A surface rich in arginine and lysine poses an awkward chemical problem. These side chains end in positive charges that are comfortable in water, yet their long stems can pack against nonpolar groups, so a binder must offer charge in some places and hydrocarbon in others. The target here, a MYB DNA-binding domain-containing protein from Onygenales, presented such residues in loops around a short helix. All structures and effects described are predictions from a model, and none was checked by experiment.

Target sequence: MPDPAPRPRGPKLKFTPEEDSLLVELKENKNLTWKQIADFFPGRTSGTLQVRYCTKLKAKATVWTDEAVQRLRNAIQDYENDRWRVIATKVGSGFSPAACREKAAEL

Starting minibinder, 87 residues: SSEDDEFRDLSREEAKRRLRRIVELLVRNMIPESKRYMRSRLESIFSGGVSKSAVRTFLWDLYDASYGPEYDEVFEAIEEFFRRALR

The two are predicted to dock like this:
């Protein structure tokens, strides 16, 4: 008798970065049910998609080393220092960052 | 038939023990929410009578969803389960 196939289904289909990104978007941004999400992935079961998301795509622990925390602080400060320049650019010529900040405090 | 639901070389209780081990290996470094999800999936199968069909689908889902060398031990355990119980 021939040996049974090593897998009961066809070859393993690795997830592509595009599939992972779509899965995250559909779950996190669109908040679809797993049944609805499966409609976007022909050839994948909702069970596989749920396992993939819950164990690989959602489950990463954030590691906040002291260096990473400092990079975050610096990025926040850089953004806040630049905030009113960016706003003034959007308002248009003739409106300084200081003028925009002062007027904004009255709104 | 009911005979098609028996595991080939494993008792039902041995099959359950091996499936628990597979899940614990899979989730050992995951966040609590992911551990809870995987354990709940397994307990749902156990409550449903531990059918070969449900177990095969579950292991297939694990196998298809996971990649990387950190899963080699898990994959070996899944493949051994297929050989011993689902062949």
């Amino acid at each position: 008798m021939p040996d049974p196939a090593p897998r009961p289904r066809g070859p393993k289909l690795k997830f592509t970065p595009e599939e992972d990104s779509l899965l995250v978007e559909l779950k996190e941004n669109k908040n679809l049910t797993w049944k609805q999400i499966a409609d976007f992935f022909p050839g994948r079961t909702s069970g596989t998609l749920q396992v993939r998301y819950c164990t690989k795509l959602k489950a990463k622990a954030t590691v906040w080393t002291d260096e990473a925390v400092q990079r975050l602080r610096n990025a926040i400060q850089d953004y806040e220092n630049d905030r009113w320049r960016v706003i003034a650019t959007k308002v248009g010529s003739g409106f300084s960052p200081a003028a925009c900040r002062e007027k904004a405090a009255e709104l | 038939s009911s005979e098609d639901d028996e595991f080939r070389d494993l008792s039902r209780e041995e099959a359950k023990r091996r499936l628990r081990r597979i899940v614990e290996l899979l989730v050992r470094n995951m966040i609590p929410e992911s551990k809870r999800y995987m354990r709940s999936r397994l307990e749902s199968i156990f409550s449903g009578g531990v059918s070969k069909s449900a177990v095969r689908t579950f292991l297939w889902d694990l196998y298809d969803a996971s990649y990387g060398p950190e899963y080699d031990e898990v994959f070996e355990a899944i493949e051994e389960f297929f050989r011993r119980a689902l062949r």

The binder's third helix and the loop after it lay against the target's N-terminal loop, around Arg7 to Phe15, and the target helix that includes Gly47 to Thr55. The binder's second helix also met that target helix. Each mutant was made from, and compared with, the current lead, which at first was the starting design. All edits were to the binder.

## Mutant 1: Tyr63Glu

Tyr63, in the third helix, rested against the target's Lys12 and hydrogen-bonded to it through its own backbone. The predicted effect of glutamate here was negative. No reliable binding pose emerged, so the cause was uncertain, but an opposite charge may have been a poor substitute for a ring lying along the lysine.

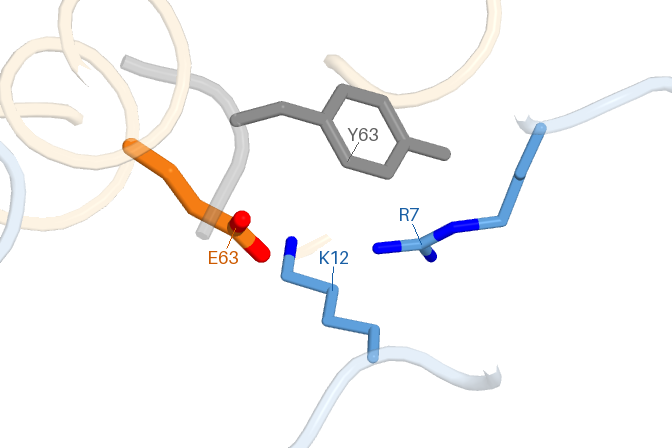
Tyr63Glu laid onto the lead's pose, with the old side chain in gray, the new one in orange, and target Arg7 and Lys12 in blue. Each close-up shows one of several predicted models, with close polar atoms joined by dashes; a bond that most other predictions lack is treated as absent in the text.

## Mutant 2: Ile31Glu + Leu62Ile

The loop residue Ile31 grazed the target's Lys58 and Ala59, while Leu62 in the third helix packed against target Val51. This mutant was a poorer predicted binder and could not be placed with confidence. The added charge or the β-branched isoleucine, which suits helices less well than leucine, could have been responsible.

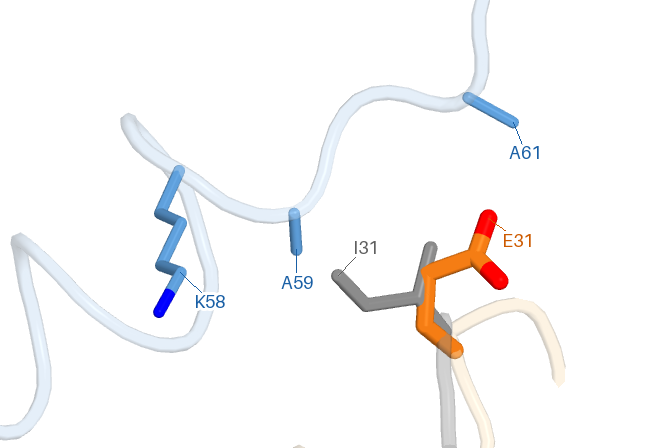
Ile31Glu overlaid on the lead's pose, near target Lys58, Ala59 and Ala61.

## Mutant 3: Trp60Glu

From the third helix, Trp60 spread its indole across target Arg7, Pro8 and Arg9. Replacing it with glutamate was predicted to be about neutral, and the edit was not kept. Glu60 only brushed Arg7. General attraction to this basic loop may have offset the lost packing, although no salt bridge appeared.

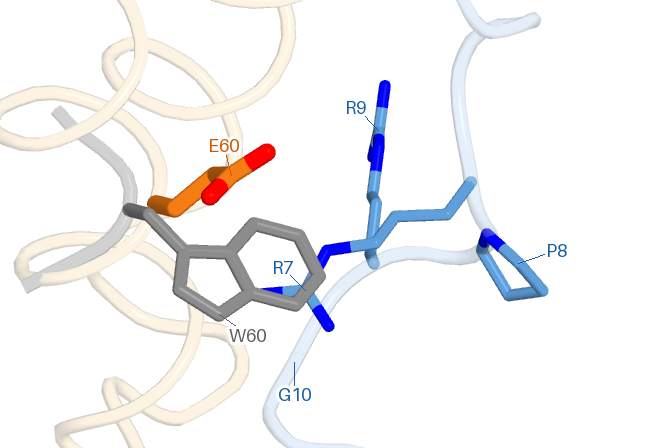
Trp60Glu beside target Arg7, Pro8, Arg9 and Gly10.

## Mutant 4: Tyr37Lys + Arg56Met

Tyr37 in the second helix leaned on target Gln50 and Cys54, whereas Arg56 in the third had no lasting contact with the target. With both changed, the modelled interaction got weaker, and its geometry was unresolved. Position 37 was the likelier culprit, since a flexible cation replaced a packing ring near an already positive surface.

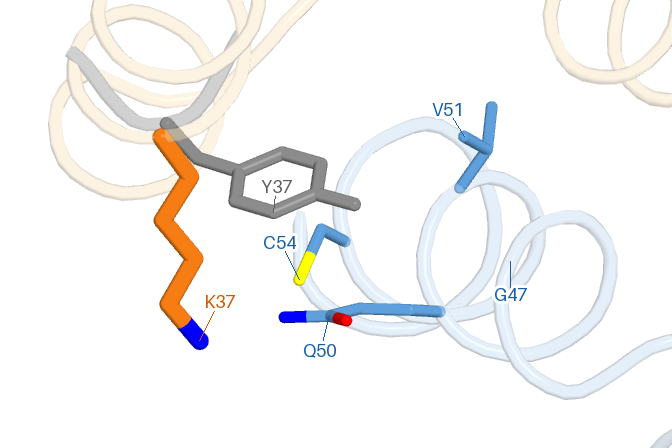
Tyr37Lys superimposed on the lead's pose, facing target Gln50, Val51 and Cys54.

## Mutant 5: Ala65Glu + Tyr67Asp

Ala65, ending the third helix, nestled among target Thr48, Val51 and Arg52, with a hydrogen bond from its backbone to Arg52. Tyr67, in the following loop, lay against target Lys12, Lys14, Phe15 and Arg52. Introducing the two acids was predicted to be deleterious. No dependable pose resulted. Glutamate may have been too large for the alanine's niche, but its effect could not be separated from losing the tyrosine.

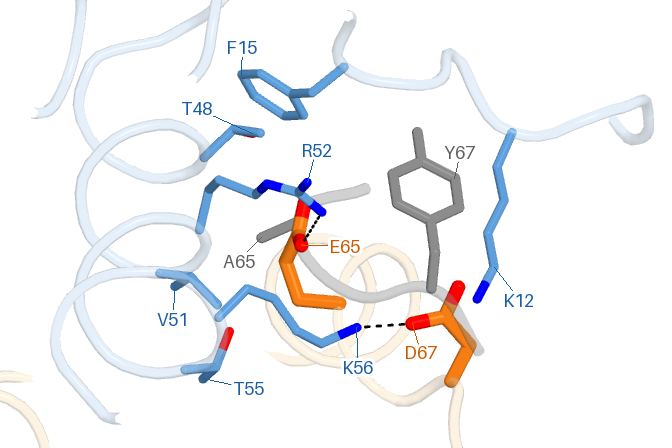
Ala65Glu and Tyr67Asp among target Lys12, Phe15, Thr48, Val51 and Arg52.

## Mutant 6: Tyr37Asn + Trp60Phe

These edits shrank two aromatic residues: Tyr37, which touched target Gln50 and Cys54, and Trp60, which covered target Arg7 to Arg9. The result was a poorer predicted binder with no well-defined placement. Because position 60 had tolerated glutamate, suspicion fell more on the small, polar asparagine at 37.

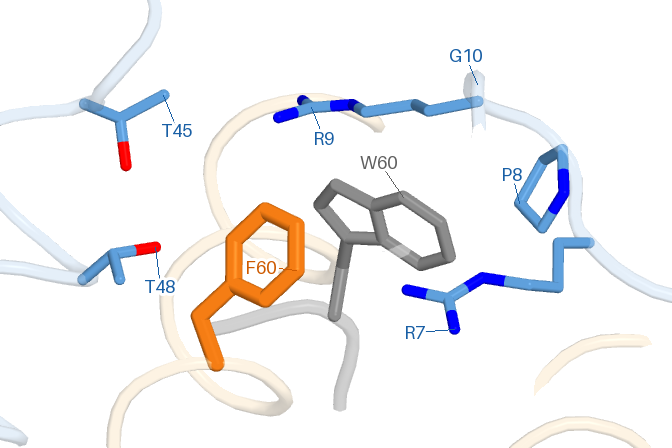
Trp60Phe laid onto the lead's pose, alongside target Arg7, Pro8 and Arg9.

## Mutant 7: Asp61Trp

Asp61, in the third helix, hydrogen-bonded to target Thr45 and Thr48, including the Thr48 backbone, and sat snugly against Gly47 and Thr48. Tryptophan in its place had a negative predicted effect, leaving the pose uncertain. A short carboxylate is well suited to accepting hydrogen bonds from hydroxyls and backbone amides near the start of a helix, a job the bulky indole presumably could not do.

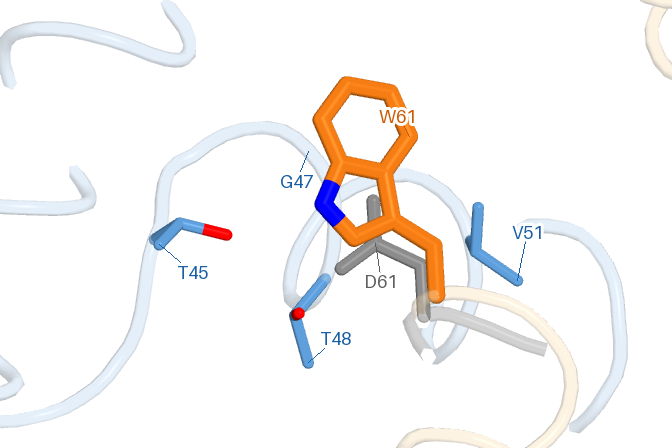
Asp61Trp with target Thr45, Gly47, Thr48 and Val51.

## Mutant 8: Tyr37Trp + Leu62Tyr

Both edits enlarged residues facing the target helix, where Tyr37 met Gln50 and Cys54, and Leu62 met Val51. The modelled interaction weakened, and no convincing arrangement was found. Crowding between the helices was a plausible cause, from either edit or both.

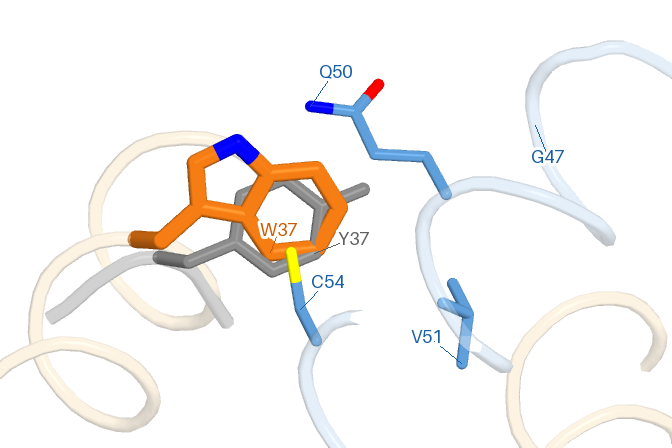
Tyr37Trp overlaid on the lead's pose, against target Gln50, Val51 and Cys54.

## Mutant 9: Asp64Ile

Asp64 reached from the third helix to form a salt bridge with target Arg7. Isoleucine left predicted binding essentially unchanged, so the starting design remained the current lead. Ile64 packed against target Thr48 instead, suggesting that a nonpolar contact roughly repaid the lost ion pair.

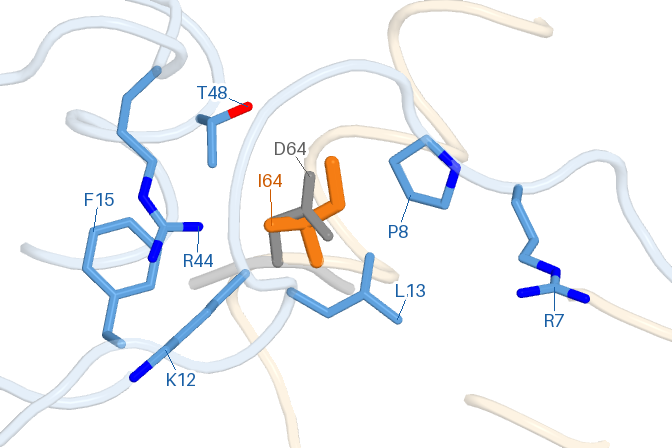
Asp64Ile amid target Arg7, Lys12, Phe15, Arg44 and Thr48.

## Mutant 10: Asp61Arg + Phe75Arg

Arginine replaced both Asp61, the hydrogen-bonding partner of target Thr45 and Thr48, and Phe75, a fourth-helix residue in glancing contact with target Lys12. The pair was predicted to be deleterious. The complex could not be modelled reliably, but losing the acceptor at 61 and bringing positive charge toward a basic target were both likely liabilities.

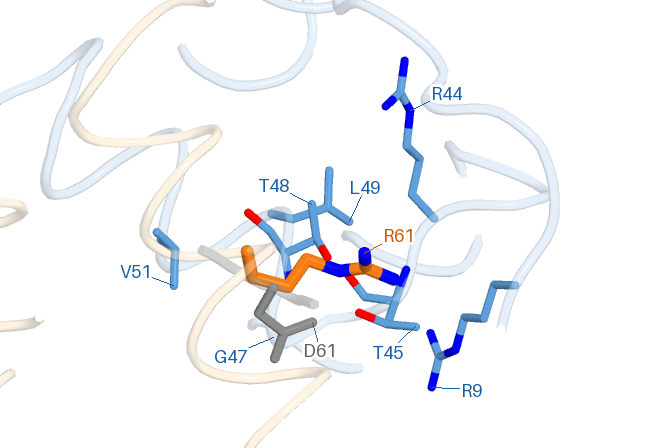
Asp61Arg superimposed on the lead's pose, near target Arg9, Arg44, Thr45 and Thr48.

## Mutant 11: Asp61Gln + Ala65Tyr

Asp61 and Ala65 sat a helical turn apart, the former on target Thr45, Gly47 and Thr48, the latter on Thr48, Val51 and Arg52. Enlarging both gave a poorer predicted binder whose pose was unsettled. Glutamine can still hydrogen-bond but is longer and uncharged, and tyrosine needs much more room than alanine, so either could have spoiled the close fit.

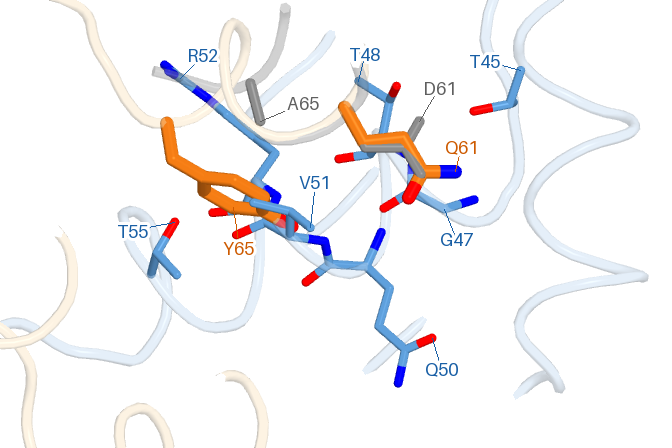
Asp61Gln and Ala65Tyr laid onto the lead's pose, with target Thr45, Thr48, Val51 and Arg52.

## Mutant 12: Tyr37Phe + Tyr67Asp

One edit removed the hydroxyl from Tyr37, beside target Gln50 and Cys54. The other put a small acid in place of Tyr67, which contacted target Lys12, Lys14, Phe15 and Arg52. The modelled interaction got far stronger, and this mutant became the current lead.

Phe37 preserved the ring's packing, and Asp67 formed a salt bridge with Arg52. Target Arg9 also gained salt bridges to binder Asp61 and Asp64 and a hydrogen bond to the backbone of binder Thr57. Better charge pairing probably contributed, though neither edit was tried alone. The result also pointed to Ala65Glu as the likelier problem in mutant 5.

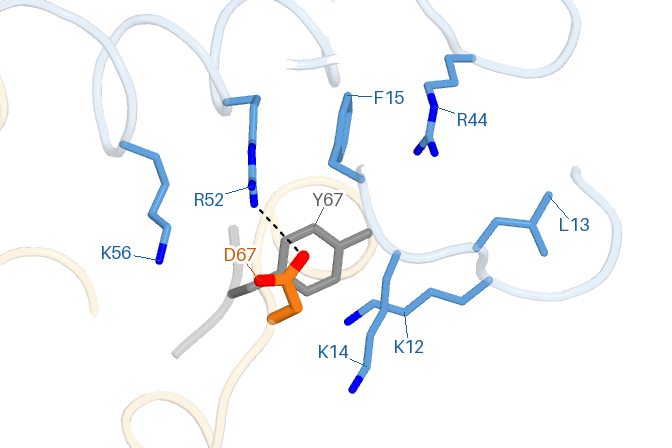
Tyr67Asp surrounded by target Lys12, Lys14, Phe15 and Arg52.

## Mutant 13: Asp67Tyr + Glu79Ile

Asp67, now paired with target Arg52, went back to tyrosine, while Glu79 in the fourth helix, which touched target Met1, became isoleucine. The predicted effect was negative. Tyr67 packed along target Lys12 to Phe15 and hydrogen-bonded to the backbone of Leu13 and Lys14, and Ile79 still touched Met1. However, the Arg52 salt bridge was gone, as was binder Ala65's packing on target Thr48. The ion pair may have been worth more than the ring's broader contact, although removing the charge at 79 could also have mattered.

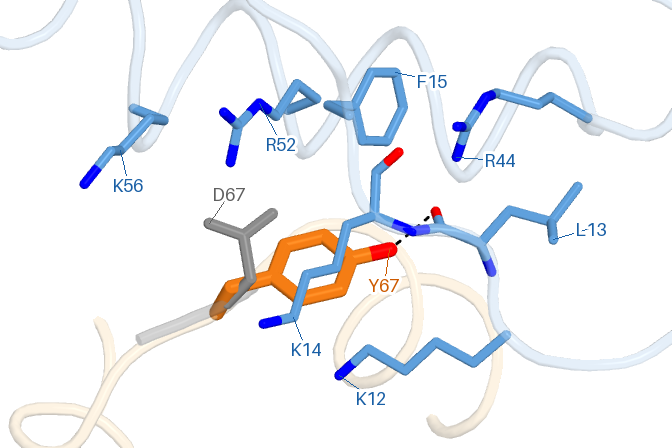
Asp67Tyr next to target Lys12, Leu13, Lys14, Phe15 and Arg52.

## Mutant 14: Asp61Leu

In the current lead, Asp61 combined hydrogen bonds to target Thr45 and Thr48 with a salt bridge to Arg9. Leucine made this a far poorer predicted binder, without a trustworthy pose. Because leucine branches like aspartate but is nonpolar, this single edit suggested that the site needed the carboxylate's chemistry and that a similar shape was insufficient.

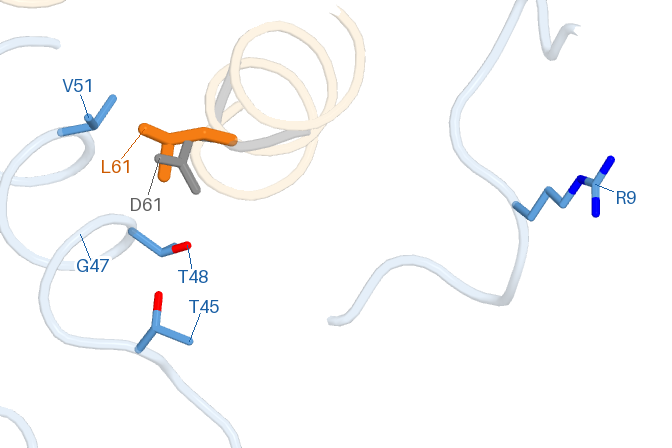
Asp61Leu facing target Arg9, Thr45, Gly47 and Thr48.

## Mutant 15: Trp60Asp

Trp60 still lay across target Arg7, Pro8 and Arg9. With aspartate there, the modelled interaction got weaker. Asp60 only skimmed target Pro8, Arg9 and Thr48, and the binder shifted: its Met38 left target Val51, and its Arg41 and Thr57 lost hydrogen bonds to target Gly47 and Arg9, respectively. Since glutamate had been tolerated in the starting design, either the ring mattered more in this lead or the shorter acid compensated less well.

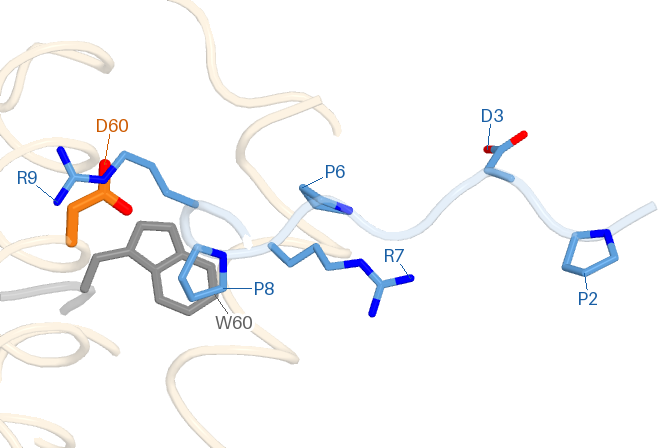
Trp60Asp near target Pro6, Arg7, Pro8 and Arg9.

## Mutant 16: Ala65Thr + Tyr71Asp

Ala65 fitted against target Thr48, Val51 and Arg52, while the loop residue Tyr71 scarcely reached target Lys56. Together these edits were predicted to be strongly deleterious. Thr65 retained the Val51 and Arg52 contacts but lost Thr48, and Asp71 stayed marginal. The backbone hydrogen bonds from binder Thr57 and Tyr63 to target Arg9 and Lys12 disappeared, along with binder Glu70's salt bridge to Lys56. A branched residue at 65 may have wedged the surfaces apart, though Tyr71Asp could have shared the blame.

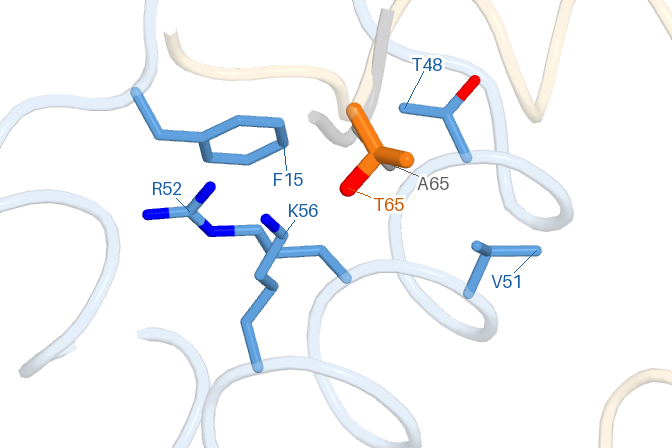
Ala65Thr among target Phe15, Thr48, Val51 and Arg52.

## Mutant 17: Phe82Tyr

Phe82, in the fourth helix, had touched target Pro8 in the starting design but made no persistent target contact in the current lead. Adding a hydroxyl had a negative predicted effect. Tyr82 lightly brushed target Pro4 to Arg7, binder Tyr71 settled against target Lys56, and binder Thr57 lost its hydrogen bond to target Arg9. These mixed changes did not clearly explain the decline.

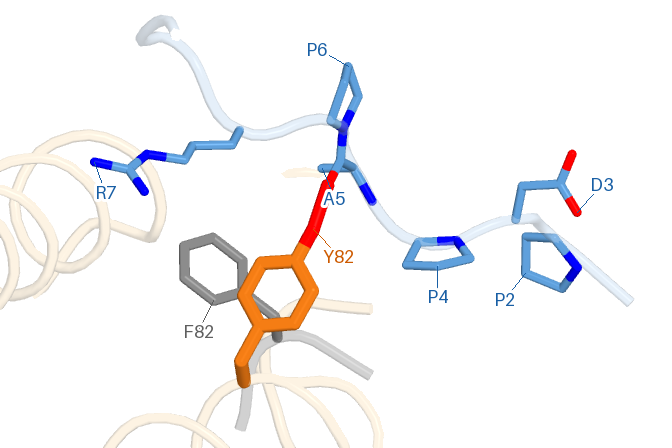
Phe82Tyr beside target Pro4, Ala5, Pro6 and Arg7.

## Mutant 18: Glu33Leu + Ala65Asn

Glu33 in the second helix formed a salt bridge with target Lys58, and Ala65 occupied its niche by target Thr48, Val51 and Arg52. The double mutant was a much poorer predicted binder, with no credible docked arrangement. Crowding at 65 would fit the earlier results there, but removing the ion pair may also have been costly.

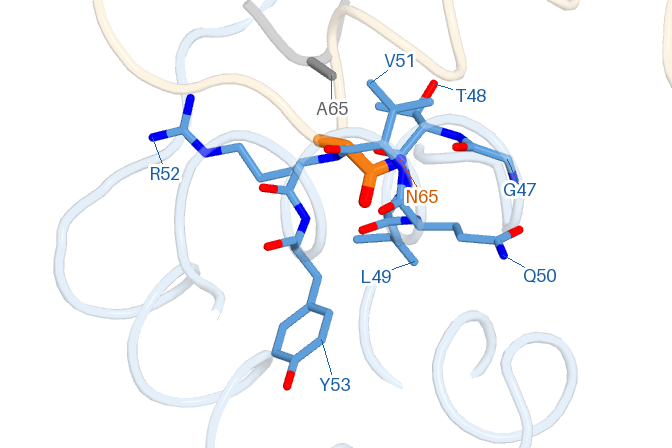
Ala65Asn overlaid on the lead's pose, with target Thr48, Val51 and Arg52.

## Mutant 19: Ser66Ile

Ser66, in the loop just after the third helix, hydrogen-bonded through its backbone to target Lys12. Isoleucine was predicted to be beneficial, and the edit was carried forward. The backbone bond survived, and the contact changes lay elsewhere. Binder Ile31 now packed against target Leu57 and Ala59, and binder Ser34 against target Cys54. In exchange, binder Asp61, Leu62 and Glu70 lost their respective links to the target's Thr48 backbone, Val51 and Lys56. Isoleucine may have restricted the loop and reseated the binder, but its own contacts did not explain the gain.

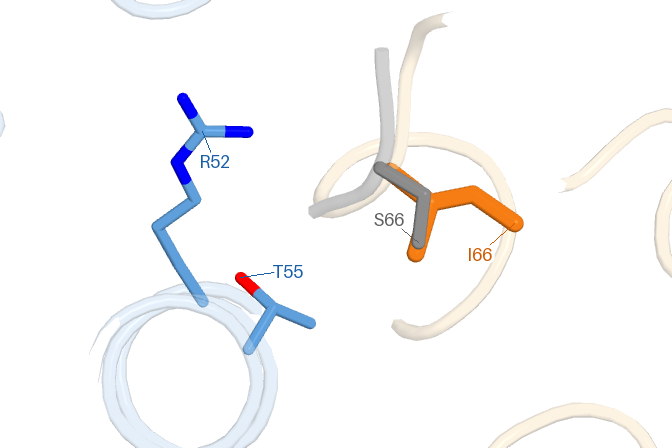
Ser66Ile with target Arg52 and Thr55.

## What the predictions favor

The best design overall was mutant 19, carrying Tyr37Phe + Ser66Ile + Tyr67Asp. It was a far better predicted binder than the start, with a confidently modelled interface.

Final sequence: SSEDDEFRDLSREEAKRRLRRIVELLVRNMIPESKRFMRSRLESIFSGGVSKSAVRTFLWDLYDAIDGPEYDEVFEAIEEFFRRALR

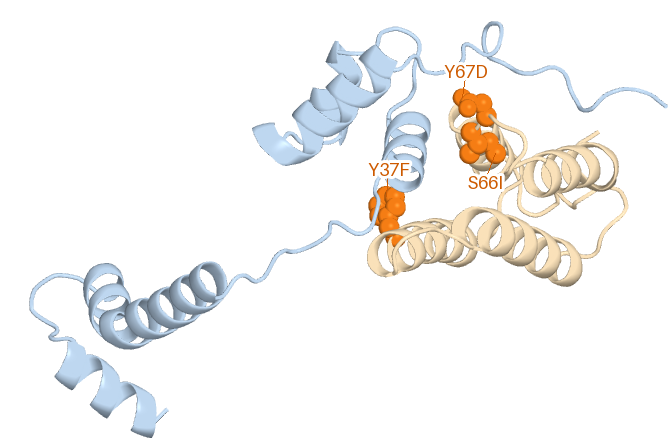
The whole final complex, with the target in pale blue, the binder in pale orange, and the side chains changed from the start as orange spheres.

The predictions favor a binder that fits closely against the target helix and places acids precisely among the surrounding basic residues. The clearest requirement is aspartate at binder position 61, serving target Thr45, Thr48 and Arg9. Alanine appears best at 65, although its larger replacements were tried only alongside other edits. Phenylalanine at 37, on target Gln50 and Cys54, is favored jointly with aspartate at 67, paired with target Arg52, and isoleucine is preferred to serine at 66. Along the target's N-terminal loop, binder Tyr63 is worth keeping and Trp60 is the safer choice, while position 64 accepted either an acid or isoleucine in the starting design.

The predictions argue against replacing Asp61, enlarging Ala65 or, more tentatively, putting flexible polar or oversized side chains at 37. They also discourage adding acids simply because the target is basic: in these models, the acids worth keeping were those that reached a specific partner.